# Reading a Binding Surface: A Minibinder on a Helix-Turn-Helix Protein

The surface covered here is mostly helical and rich in positive charge. Arginines and lysines surround a small nonpolar patch, a glycine-containing loop runs along one edge, and a few acidic residues interrupt the positive field. It belongs to a helix-turn-helix protein from Sphingomonadaceae, a fold best known for binding DNA. The binder is a 66-residue minibinder made of helices.

Everything said here about structure or binding comes out of a computer model; nothing was measured at the bench.

Target sequence: MALKDLKGSVFSVSEDLIEDIVRSYVRYDSDEKSIVMTPEAASLSNKVKVLVYLTANEGWPYVIDDYTVQPLAPKDMEAPLGMKGGSLRPTLRALEADNFIRKMGSGYRVIAANLAKVKSHLGSGK

Starting binder sequence: NLTEEEMEAKYGDLSAFYDEVWDNIAEASEKYPDLVAAISAKAEEGDDDAVDEIQHRLFDLWKAEQ

Folding the sequences together gives this model.
Amino acid sequence: MALKDLKGSVFSVSEDLIEDIVRSYVRYDSDEKSIVMTPEAASLSNKVKVLVYLTANEGWPYVIDDYTVQPLAPKDMEAPLGMKGGSLRPTLRALEADNFIRKMGSGYRVIAANLAKVKSHLGSGK
Amino acid sequence: NLTEEEMEAKYGDLSAFYDEVWDNIAEASEKYPDLVAAISAKAEEGDDDAVDEIQHRLFDLWKAEQ
Repeated sequence: MALKDLKGSVFSVSEDLIEDIVRSYVRYDSDEKSIVMTPEAASLSNKVKVLVYLTANEGWPYVIDDYTVQPLAPKDMEAPLGMKGGSLRPTLRALEADNFIRKMGSGYRVIAANLAKVKSHLGSGK
Repeated sequence: NLTEEEMEAKYGDLSAFYDEVWDNIAEASEKYPDLVAAISAKAEEGDDDAVDEIQHRLFDLWKAEQ
């Protein structure tokens, strides 16, 4: 058995799974390369808003050819989420502690292997 | 309490200041464990006004240590 046989599916993120999570709450603006939260997202908790936004960020390669997903810095998430900066950082740390997201340098990304967990959380978290 | 303008005057670039504190949360939790726990609890509840109020107190203490 080689170590490569122990690799999970962490290298790929299903388009269908991303869509299931984000469909009601985001739209992609490929011209501005921005993710816009829909009015429906206003009813989401702070944790769910952040999870939806970061999950949508994983979806860029399905929207723009040859796109490389970048971690998102908290300062760049404040306005799109409509969240106070003071609430955003504690929310990100809570999500990190729950193993939904990972800090990479100054930015954050969803832990791709845990996207099914994200979907389950949204289904249970109302 | 403080407007965004007043906060910016007091702490400078708010986004950078939030990042400094929360990137060093282990130190902040060691020094001010009750405040950090309260902020985390109110953030979990979605009580953004309470988060702001408590976090303002933490920032005053943090800045005074600088």

In the starting model, binder helix 2 does much of the work. Its Asp19 forms a salt bridge with target Arg89, its Asp23 pairs with target Lys103, and its Trp22 packs across target Arg89, Pro90 and Arg93. On helix 3, Ile39 and Ala43 rest on target Pro90, while Glu44 pairs with target Lys47. On helix 4, Asp48 hydrogen-bonds to target Asn46 and Ser87, and Asp49 and Asp52 both pair with target Lys84.

Each variant below is compared with the parent, meaning the best design so far. Try answering each question before reading on.

## 1. Ser40Asp

Q: Does Ser40Asp undermine what the parent already does well against the target?

A: No, it is predicted to build on it, and the variant becomes the new parent. Ser40, on binder helix 3, has no steady contact with the target. Asp40 packs on target Arg93 and forms a salt bridge with it. Some contacts elsewhere are lost, including the Asp52 salt bridge to target Lys84. The new pairing of opposite charges probably outweighs them.

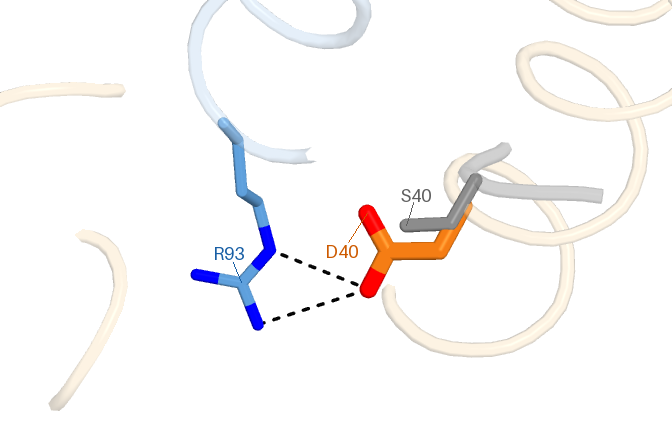
Ser40Asp in close-up: old side chain gray, new one orange, target Arg93 blue. Each close-up shows one of several predicted models, with close polar atoms joined by dashes; the description keeps to bonds found in a majority of the models.

## 2. Tyr18Glu

Q: Could you give a verdict on Tyr18Glu: a help, a hindrance, or neither for binding the target?

A: A help, by the model's estimate, and it is carried forward. Tyr18, on binder helix 2, packs on target Gly86 and Arg89. Glu18 still packs on Arg89 and adds a salt bridge to it, though it also sits near target Glu78, which has the same charge. The likely reading is that attraction to the arginine outweighs that repulsion.

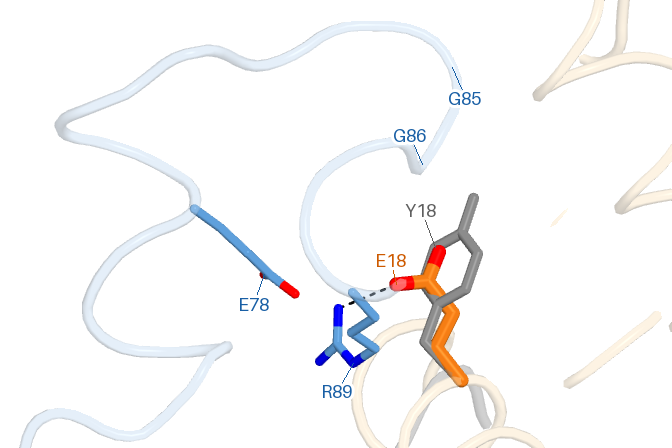
Tyr18Glu in close-up, with target Glu78, Gly85, Gly86 and Arg89.

## 3. Ser15Asp

Q: Is Ser15Asp a gain-of-affinity mutation?

A: No, predicted affinity falls sharply, and the parent stays. Ser15, on binder helix 2, hydrogen-bonds to target Glu78, and its backbone hydrogen-bonds to target Arg89. Asp15 keeps neither contact and brings a negative charge close to Glu78. Repulsion between the two acids is a plausible cause, here with no salt bridge to offset it.

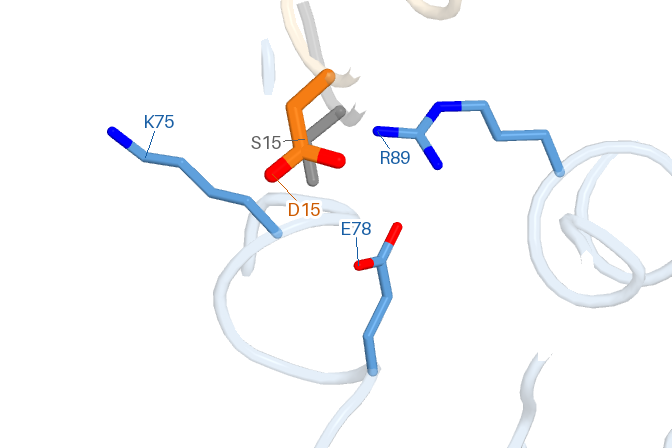
Ser15Asp in close-up, with target Lys75, Glu78 and Arg89.

## 4. Asp19Glu

Q: Does Asp19Glu undermine what the parent already does well against the target?

A: Yes, the model expects it to do so badly, and the parent is kept. Asp19, on binder helix 2, forms a salt bridge with target Arg89. Glu19 has the same charge but only grazes that arginine. Binder Ser15 also loses its backbone hydrogen bond to Arg89, and binder Asp48 no longer packs on target Lys84. The extra length of glutamate may suit this position poorly.

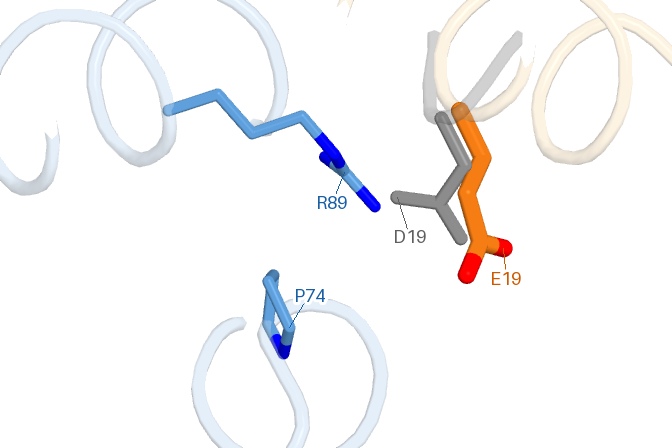
Asp19Glu in close-up, with target Pro74 and Arg89.

## 5. Asp19Leu with Glu44Asp

Q: What is your verdict on Asp19Leu and Glu44Asp together: a help, a hindrance, or neither?

A: A hindrance, and a large one in the prediction, so the parent stands. In the parent, Asp19 pairs with target Arg89. Glu44, on helix 3, pairs with target Lys47 despite lying near the like-charged target Asp98. The model gives no reliable placement for the variant, so its new contacts are unknown. Leucine cannot form a salt bridge, which may contribute, but the two mutations are not separated here.

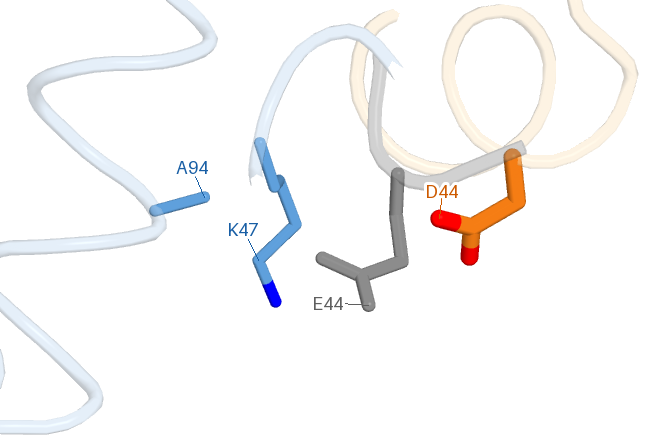
Glu44Asp, with the variant laid onto the earlier design's pose, beside target Lys47 and Ala94.

## 6. Trp22Thr with Ile25Gln

Q: Are Trp22Thr and Ile25Gln, made together, gain-of-affinity mutations?

A: No, the pair is predicted to reduce affinity severely, and the parent remains. Both residues lie on binder helix 2. Trp22 packs on target Arg89, Pro90 and Arg93, and Ile25 packs on Arg93. The variant's binding mode is left uncertain. Swapping two large nonpolar side chains for polar ones probably costs packing, though how the loss divides between them is unknown.

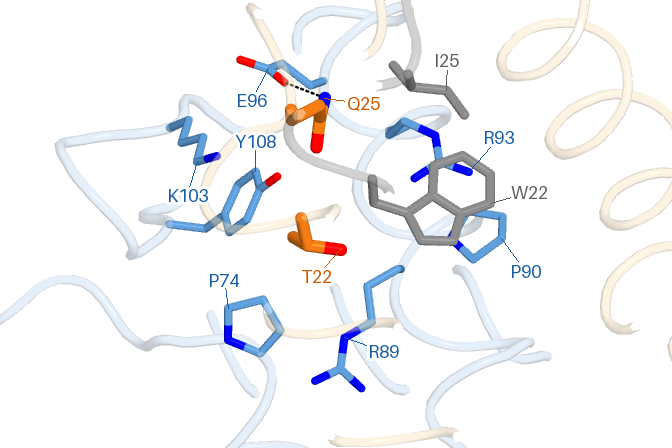
Trp22Thr and Ile25Gln in close-up, with target Pro74, Arg89, Pro90, Arg93, Glu96, Lys103 and Tyr108.

## 7. Gly46Tyr

Q: Does Gly46Tyr undermine what the parent already does well against the target?

A: Yes, and heavily, according to the model; the parent is unchanged. Gly46 sits in a binder loop and makes only marginal contact with target Asn46. No dependable arrangement emerges for Tyr46, so there are no new contacts to compare. A bulky aromatic ring in place of a residue with no side chain may simply be too large here.

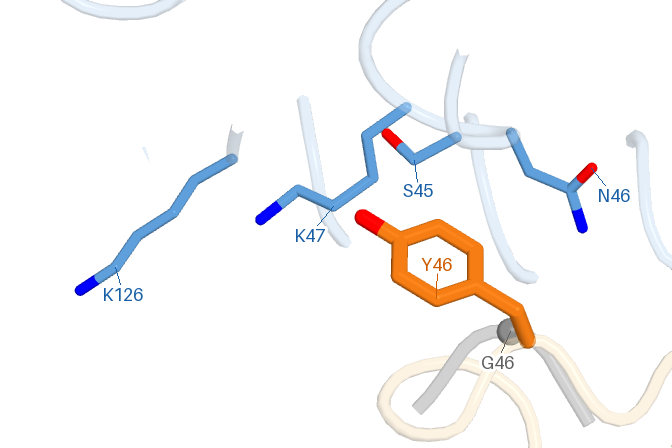
Gly46Tyr, with the variant laid onto the earlier design's pose, beside target Ser45, Asn46, Lys47 and Lys126.

## 8. Asp40Glu

Q: What is your verdict on Asp40Glu: a help, a hindrance, or neither for binding the target?

A: Neither, really: predicted binding is about the same, and the parent keeps Asp40. That aspartate, on binder helix 3, packs on target Arg93 and pairs with it. Glu40 has no steady contact with the target, yet the prediction hardly moves. The contacts do not explain this. Both side chains are acidic, so a general attraction to the positive surface may persist.

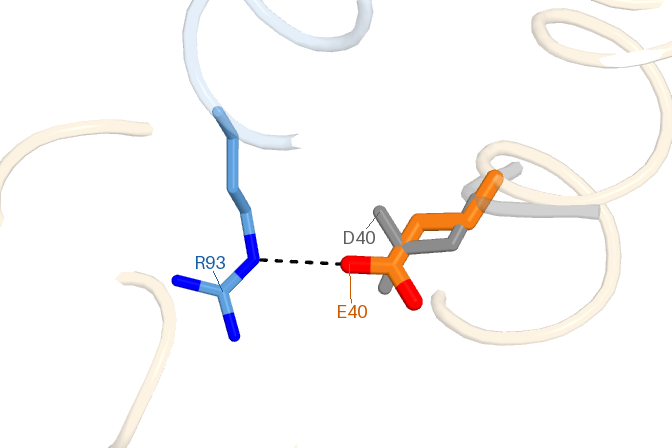
Asp40Glu in close-up, with target Arg93.

## 9. Glu4Val with Asp52Asn

Q: Are Glu4Val and Asp52Asn, made together, gain-of-affinity mutations?

A: Yes, predicted affinity improves, and both enter the new parent. Glu4, on binder helix 1, has no steady contact; Val4 packs on target Lys84. Asp52, on helix 4, packs on target Gly85; Asn52 packs on target Gly86 and hydrogen-bonds to the backbone of target Ser87. Nearby, binder Met7 now packs on Gly85, Leu14 packs on Lys84, and Glu8 forms a salt bridge with Lys84. The wider contact around the loop plausibly helps, but neither mutation can claim the credit alone.

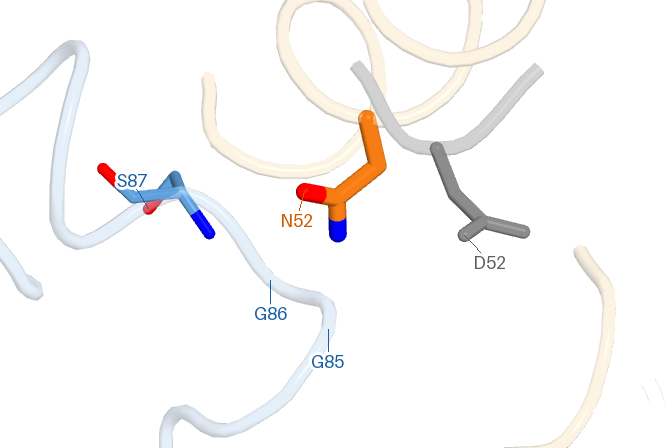
Asp52Asn in close-up, with target Gly85, Gly86 and Ser87.

## 10. Glu18Ser with Glu44Ser

Q: Do Glu18Ser and Glu44Ser together undermine what the parent already does well against the target?

A: Yes, the predicted damage is large, and the parent stays. Glu18 forms a salt bridge with target Arg89 and hydrogen-bonds to the backbone of target Gly85. Glu44 pairs with target Lys47, and its backbone hydrogen-bonds to the same lysine. The variant has no trustworthy modelled pose. Serine is uncharged, so both salt bridges would be unavailable, a likely cost that cannot be assigned to one position.

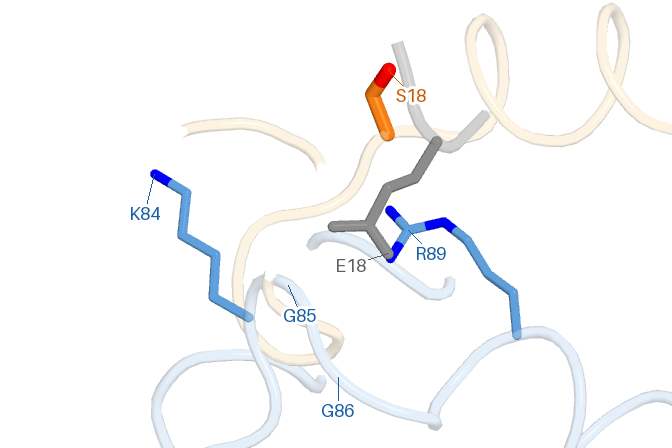
Glu18Ser, with the variant laid onto the earlier design's pose, beside target Lys84, Gly85, Gly86 and Arg89.

## 11. Leu14Glu

Q: What is your verdict on Leu14Glu: a help, a hindrance, or neither for binding the target?

A: A hindrance, with a steep predicted loss; the parent is retained. Leu14, on binder helix 2, packs on target Lys84 and Gly85. Glu14 instead hydrogen-bonds to the backbone of Gly85. Meanwhile, binder Met7 stops packing on Gly85, and Glu18 loses its hydrogen bond to that residue's backbone. The new polar contact probably does not repay the lost nonpolar packing.

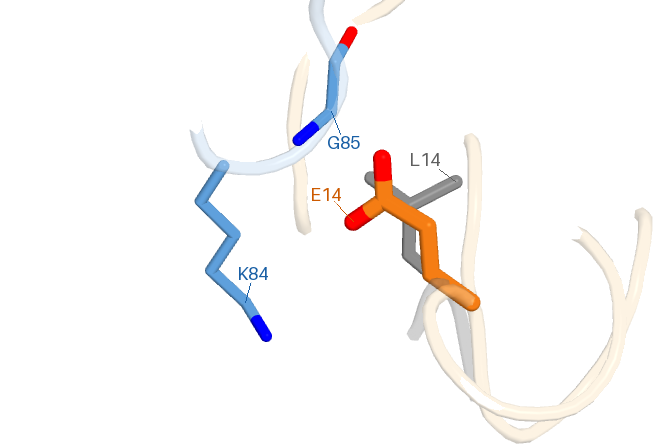
Leu14Glu in close-up, with target Lys84 and Gly85.

## 12. Asp19Gln with Asp48Thr

Q: Are Asp19Gln and Asp48Thr, made together, gain-of-affinity mutations?

A: No, predicted affinity drops greatly, and the parent holds. Asp19 pairs with target Arg89. Asp48, on binder helix 4, hydrogen-bonds to target Asn46, including its backbone, and to target Ser87. Where the new side chains settle is not predicted with any assurance. Both mutations remove a negative charge facing a largely positive surface, which may matter, but this variant does not show which one does the harm.

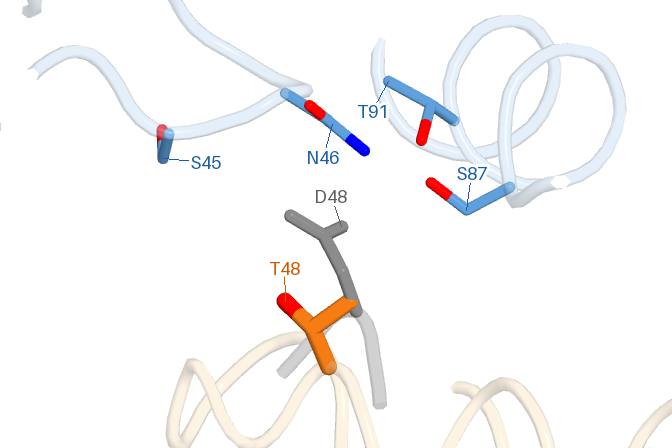
Asp48Thr, with the variant laid onto the earlier design's pose, beside target Ser45, Asn46, Ser87 and Thr91.

## 13. Gln55His

Q: Does Gln55His undermine what the parent already does well against the target?

A: Yes, by a wide margin in the prediction, so Gln55 stays in the parent. On binder helix 4, Gln55 hydrogen-bonds to the backbone of target Gly86 and packs on target Pro90. His55 does both as well. The visible losses lie elsewhere: Ala43 no longer packs on Pro90, and Glu44 loses its backbone hydrogen bond to target Lys47. These modest changes do not fully explain so large a drop.

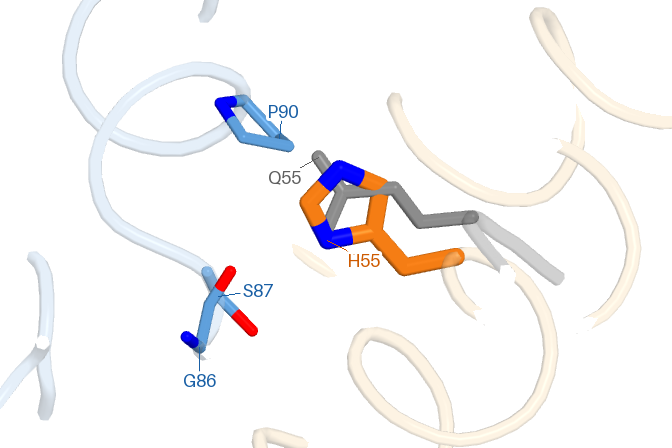
Gln55His in close-up, with target Gly86, Ser87 and Pro90.

## 14. Met7His

Q: What is your verdict on Met7His: a help, a hindrance, or neither for binding the target?

A: A hindrance, and a severe one as modelled; the parent is not replaced. Met7, on binder helix 1, packs on target Gly85. His7 has no steady contact with the target. Histidine is more polar than methionine, which may make it a poorer packing partner beside the loop.

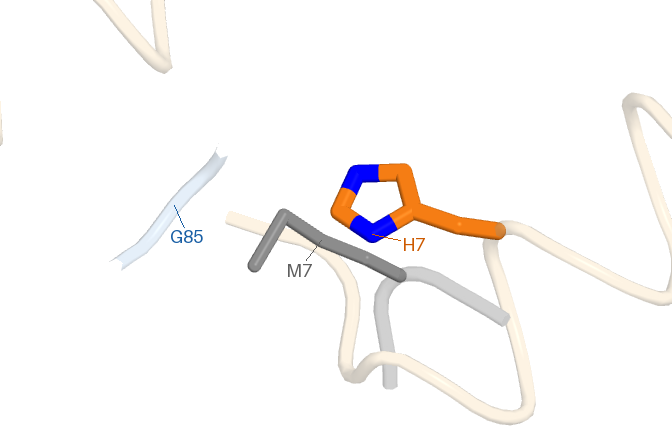
Met7His in close-up, with target Gly85.

## 15. Asp19Glu, in the newer parent

Q: Is Asp19Glu a gain-of-affinity mutation now that the surrounding sequence has changed?

A: No, it is again predicted to reduce affinity greatly, and Asp19 stays. This time Glu19 keeps the salt bridge with target Arg89. However, binder Leu14 loses its packing on target Lys84, and binder Glu18 loses its hydrogen bond to the backbone of target Gly85. Keeping the salt bridge is evidently not enough; the longer side chain may disturb its surroundings.

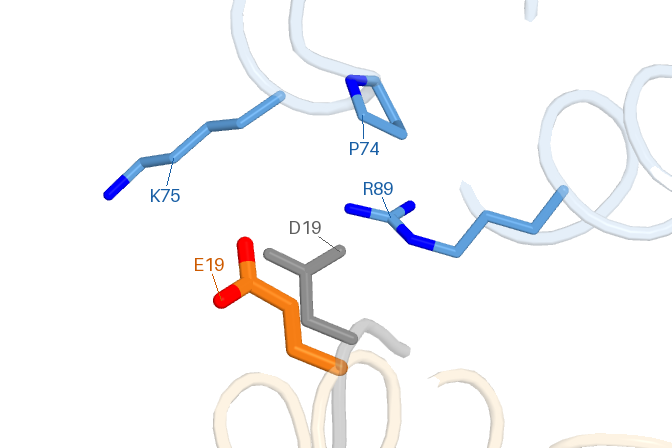
Asp19Glu in close-up, with target Pro74, Lys75 and Arg89.

## 16. Ser15Glu with Glu44Thr

Q: Do Ser15Glu and Glu44Thr together undermine what the parent already does well against the target?

A: Yes, the model predicts a large setback, and the parent carries on. Ser15 hydrogen-bonds to target Glu78, whereas Glu15 places a like charge near it. Thr44 keeps the backbone hydrogen bond to target Lys47 but loses the salt bridge. Binder Glu8, Leu14 and Glu18 also lose contacts around target Lys84 and Gly85. Repulsion at one site and a missing charge at the other could both contribute; their shares are unknown.

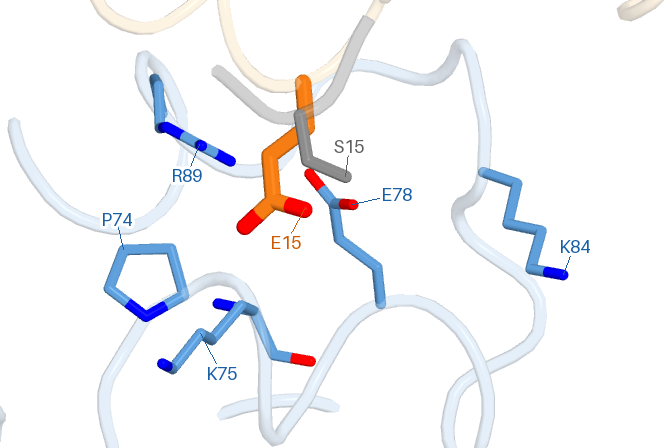
Ser15Glu in close-up, with target Pro74, Lys75, Glu78, Lys84 and Arg89.

## 17. Asp48Arg

Q: What is your verdict on Asp48Arg: a help, a hindrance, or neither for binding the target?

A: A hindrance, with a large predicted loss, so the parent keeps Asp48. That residue hydrogen-bonds to target Asn46 and Ser87 and packs on Asn46. The model cannot place the arginine variant convincingly. Arginine is much larger and reverses the charge, and either change could be unwelcome on this positive surface.

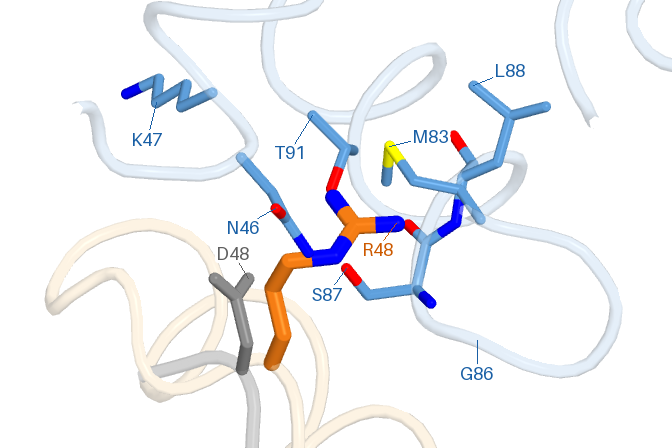
Asp48Arg, with the variant laid onto the earlier design's pose, beside target Asn46, Lys47, Met83, Gly86, Ser87, Leu88 and Thr91.

## 18. Asp48Glu

Q: Is Asp48Glu a gain-of-affinity mutation?

A: No, predicted affinity is again much lower, and the parent stands. Glu48 keeps the negative charge of Asp48, but the model does not commit to a pose, so the fate of the contacts with target Asn46 and Ser87 is unclear. Since the charge is unchanged, the added length is the likelier problem.

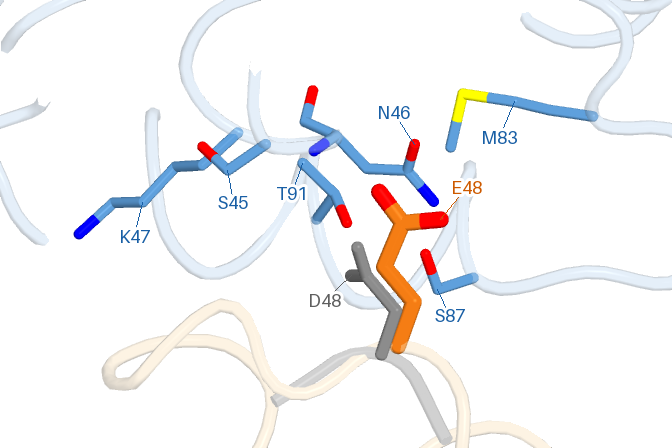
Asp48Glu, with the variant laid onto the earlier design's pose, beside target Ser45, Asn46, Lys47, Met83, Ser87 and Thr91.

## 19. Asp19Gln

Q: Does Asp19Gln undermine what the parent already does well against the target?

A: Yes, the predicted loss is large even with this mutation alone, and Asp19 remains. The parent's Asp19 pairs with target Arg89; the variant's own contacts cannot be read with confidence. Glutamine is both longer than aspartate and uncharged, so it cannot form that salt bridge, a probable part of the cost.

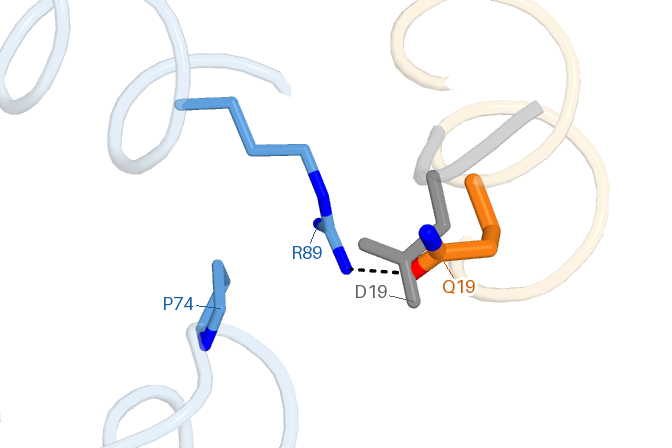
Asp19Gln in close-up, with target Pro74 and Arg89.

## The final design

The best design overall is the parent from variant 9, carrying Ser40Asp, Tyr18Glu, Glu4Val and Asp52Asn. It is predicted to bind far better than the starting design.

Final binder sequence: NLTVEEMEAKYGDLSAFEDEVWDNIAEASEKYPDLVAAIDAKAEEGDDDAVNEIQHRLFDLWKAEQ

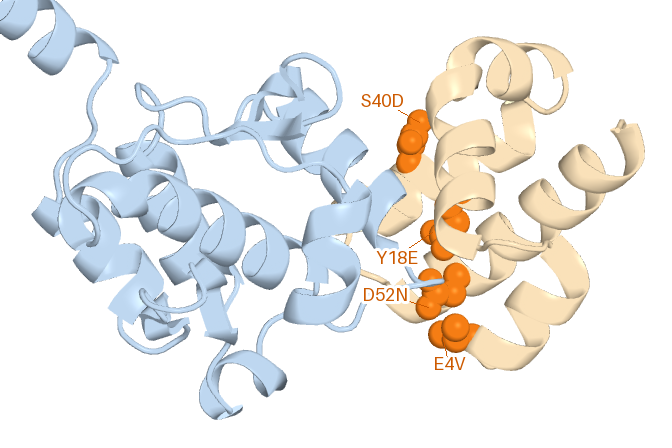
The whole final complex, with the target pale blue, the binder pale orange, and the side chains that differ from the start shown as orange spheres.

## What this target wants from a binder

The predictions favor acidic side chains opposite the target's arginines and lysines, but length matters as well as charge. Binder position 19, facing target Arg89, favors aspartate: glutamate fails in two parents and glutamine fails alone. Position 48, near target Asn46 and Ser87, also favors aspartate over glutamate or arginine. Position 40 is more tolerant, with aspartate and glutamate about equal. Glutamate at 18 is favored over tyrosine. Glutamate at 44 looks useful for pairing with target Lys47, but it was only ever changed alongside another residue.

Nonpolar packing matters too. Leucine at 14 and methionine at 7 are favored beside the target's Lys84–Gly85 loop. Tryptophan at 22 and isoleucine at 25 appear valuable against target Arg89, Pro90 and Arg93, though they were tested only as a pair. Valine at 4 and asparagine at 52 are favored together, with their separate shares unknown.

The main thing to avoid is an acid at position 15, beside target Glu78: aspartate alone is predicted to be harmful, and glutamate did no better in a paired change. Tyrosine in place of Gly46 is also disfavored, as is histidine in place of Gln55, though the contacts explain that last result poorly. A matching charge or a surviving contact is not, by itself, a guarantee of better predicted binding.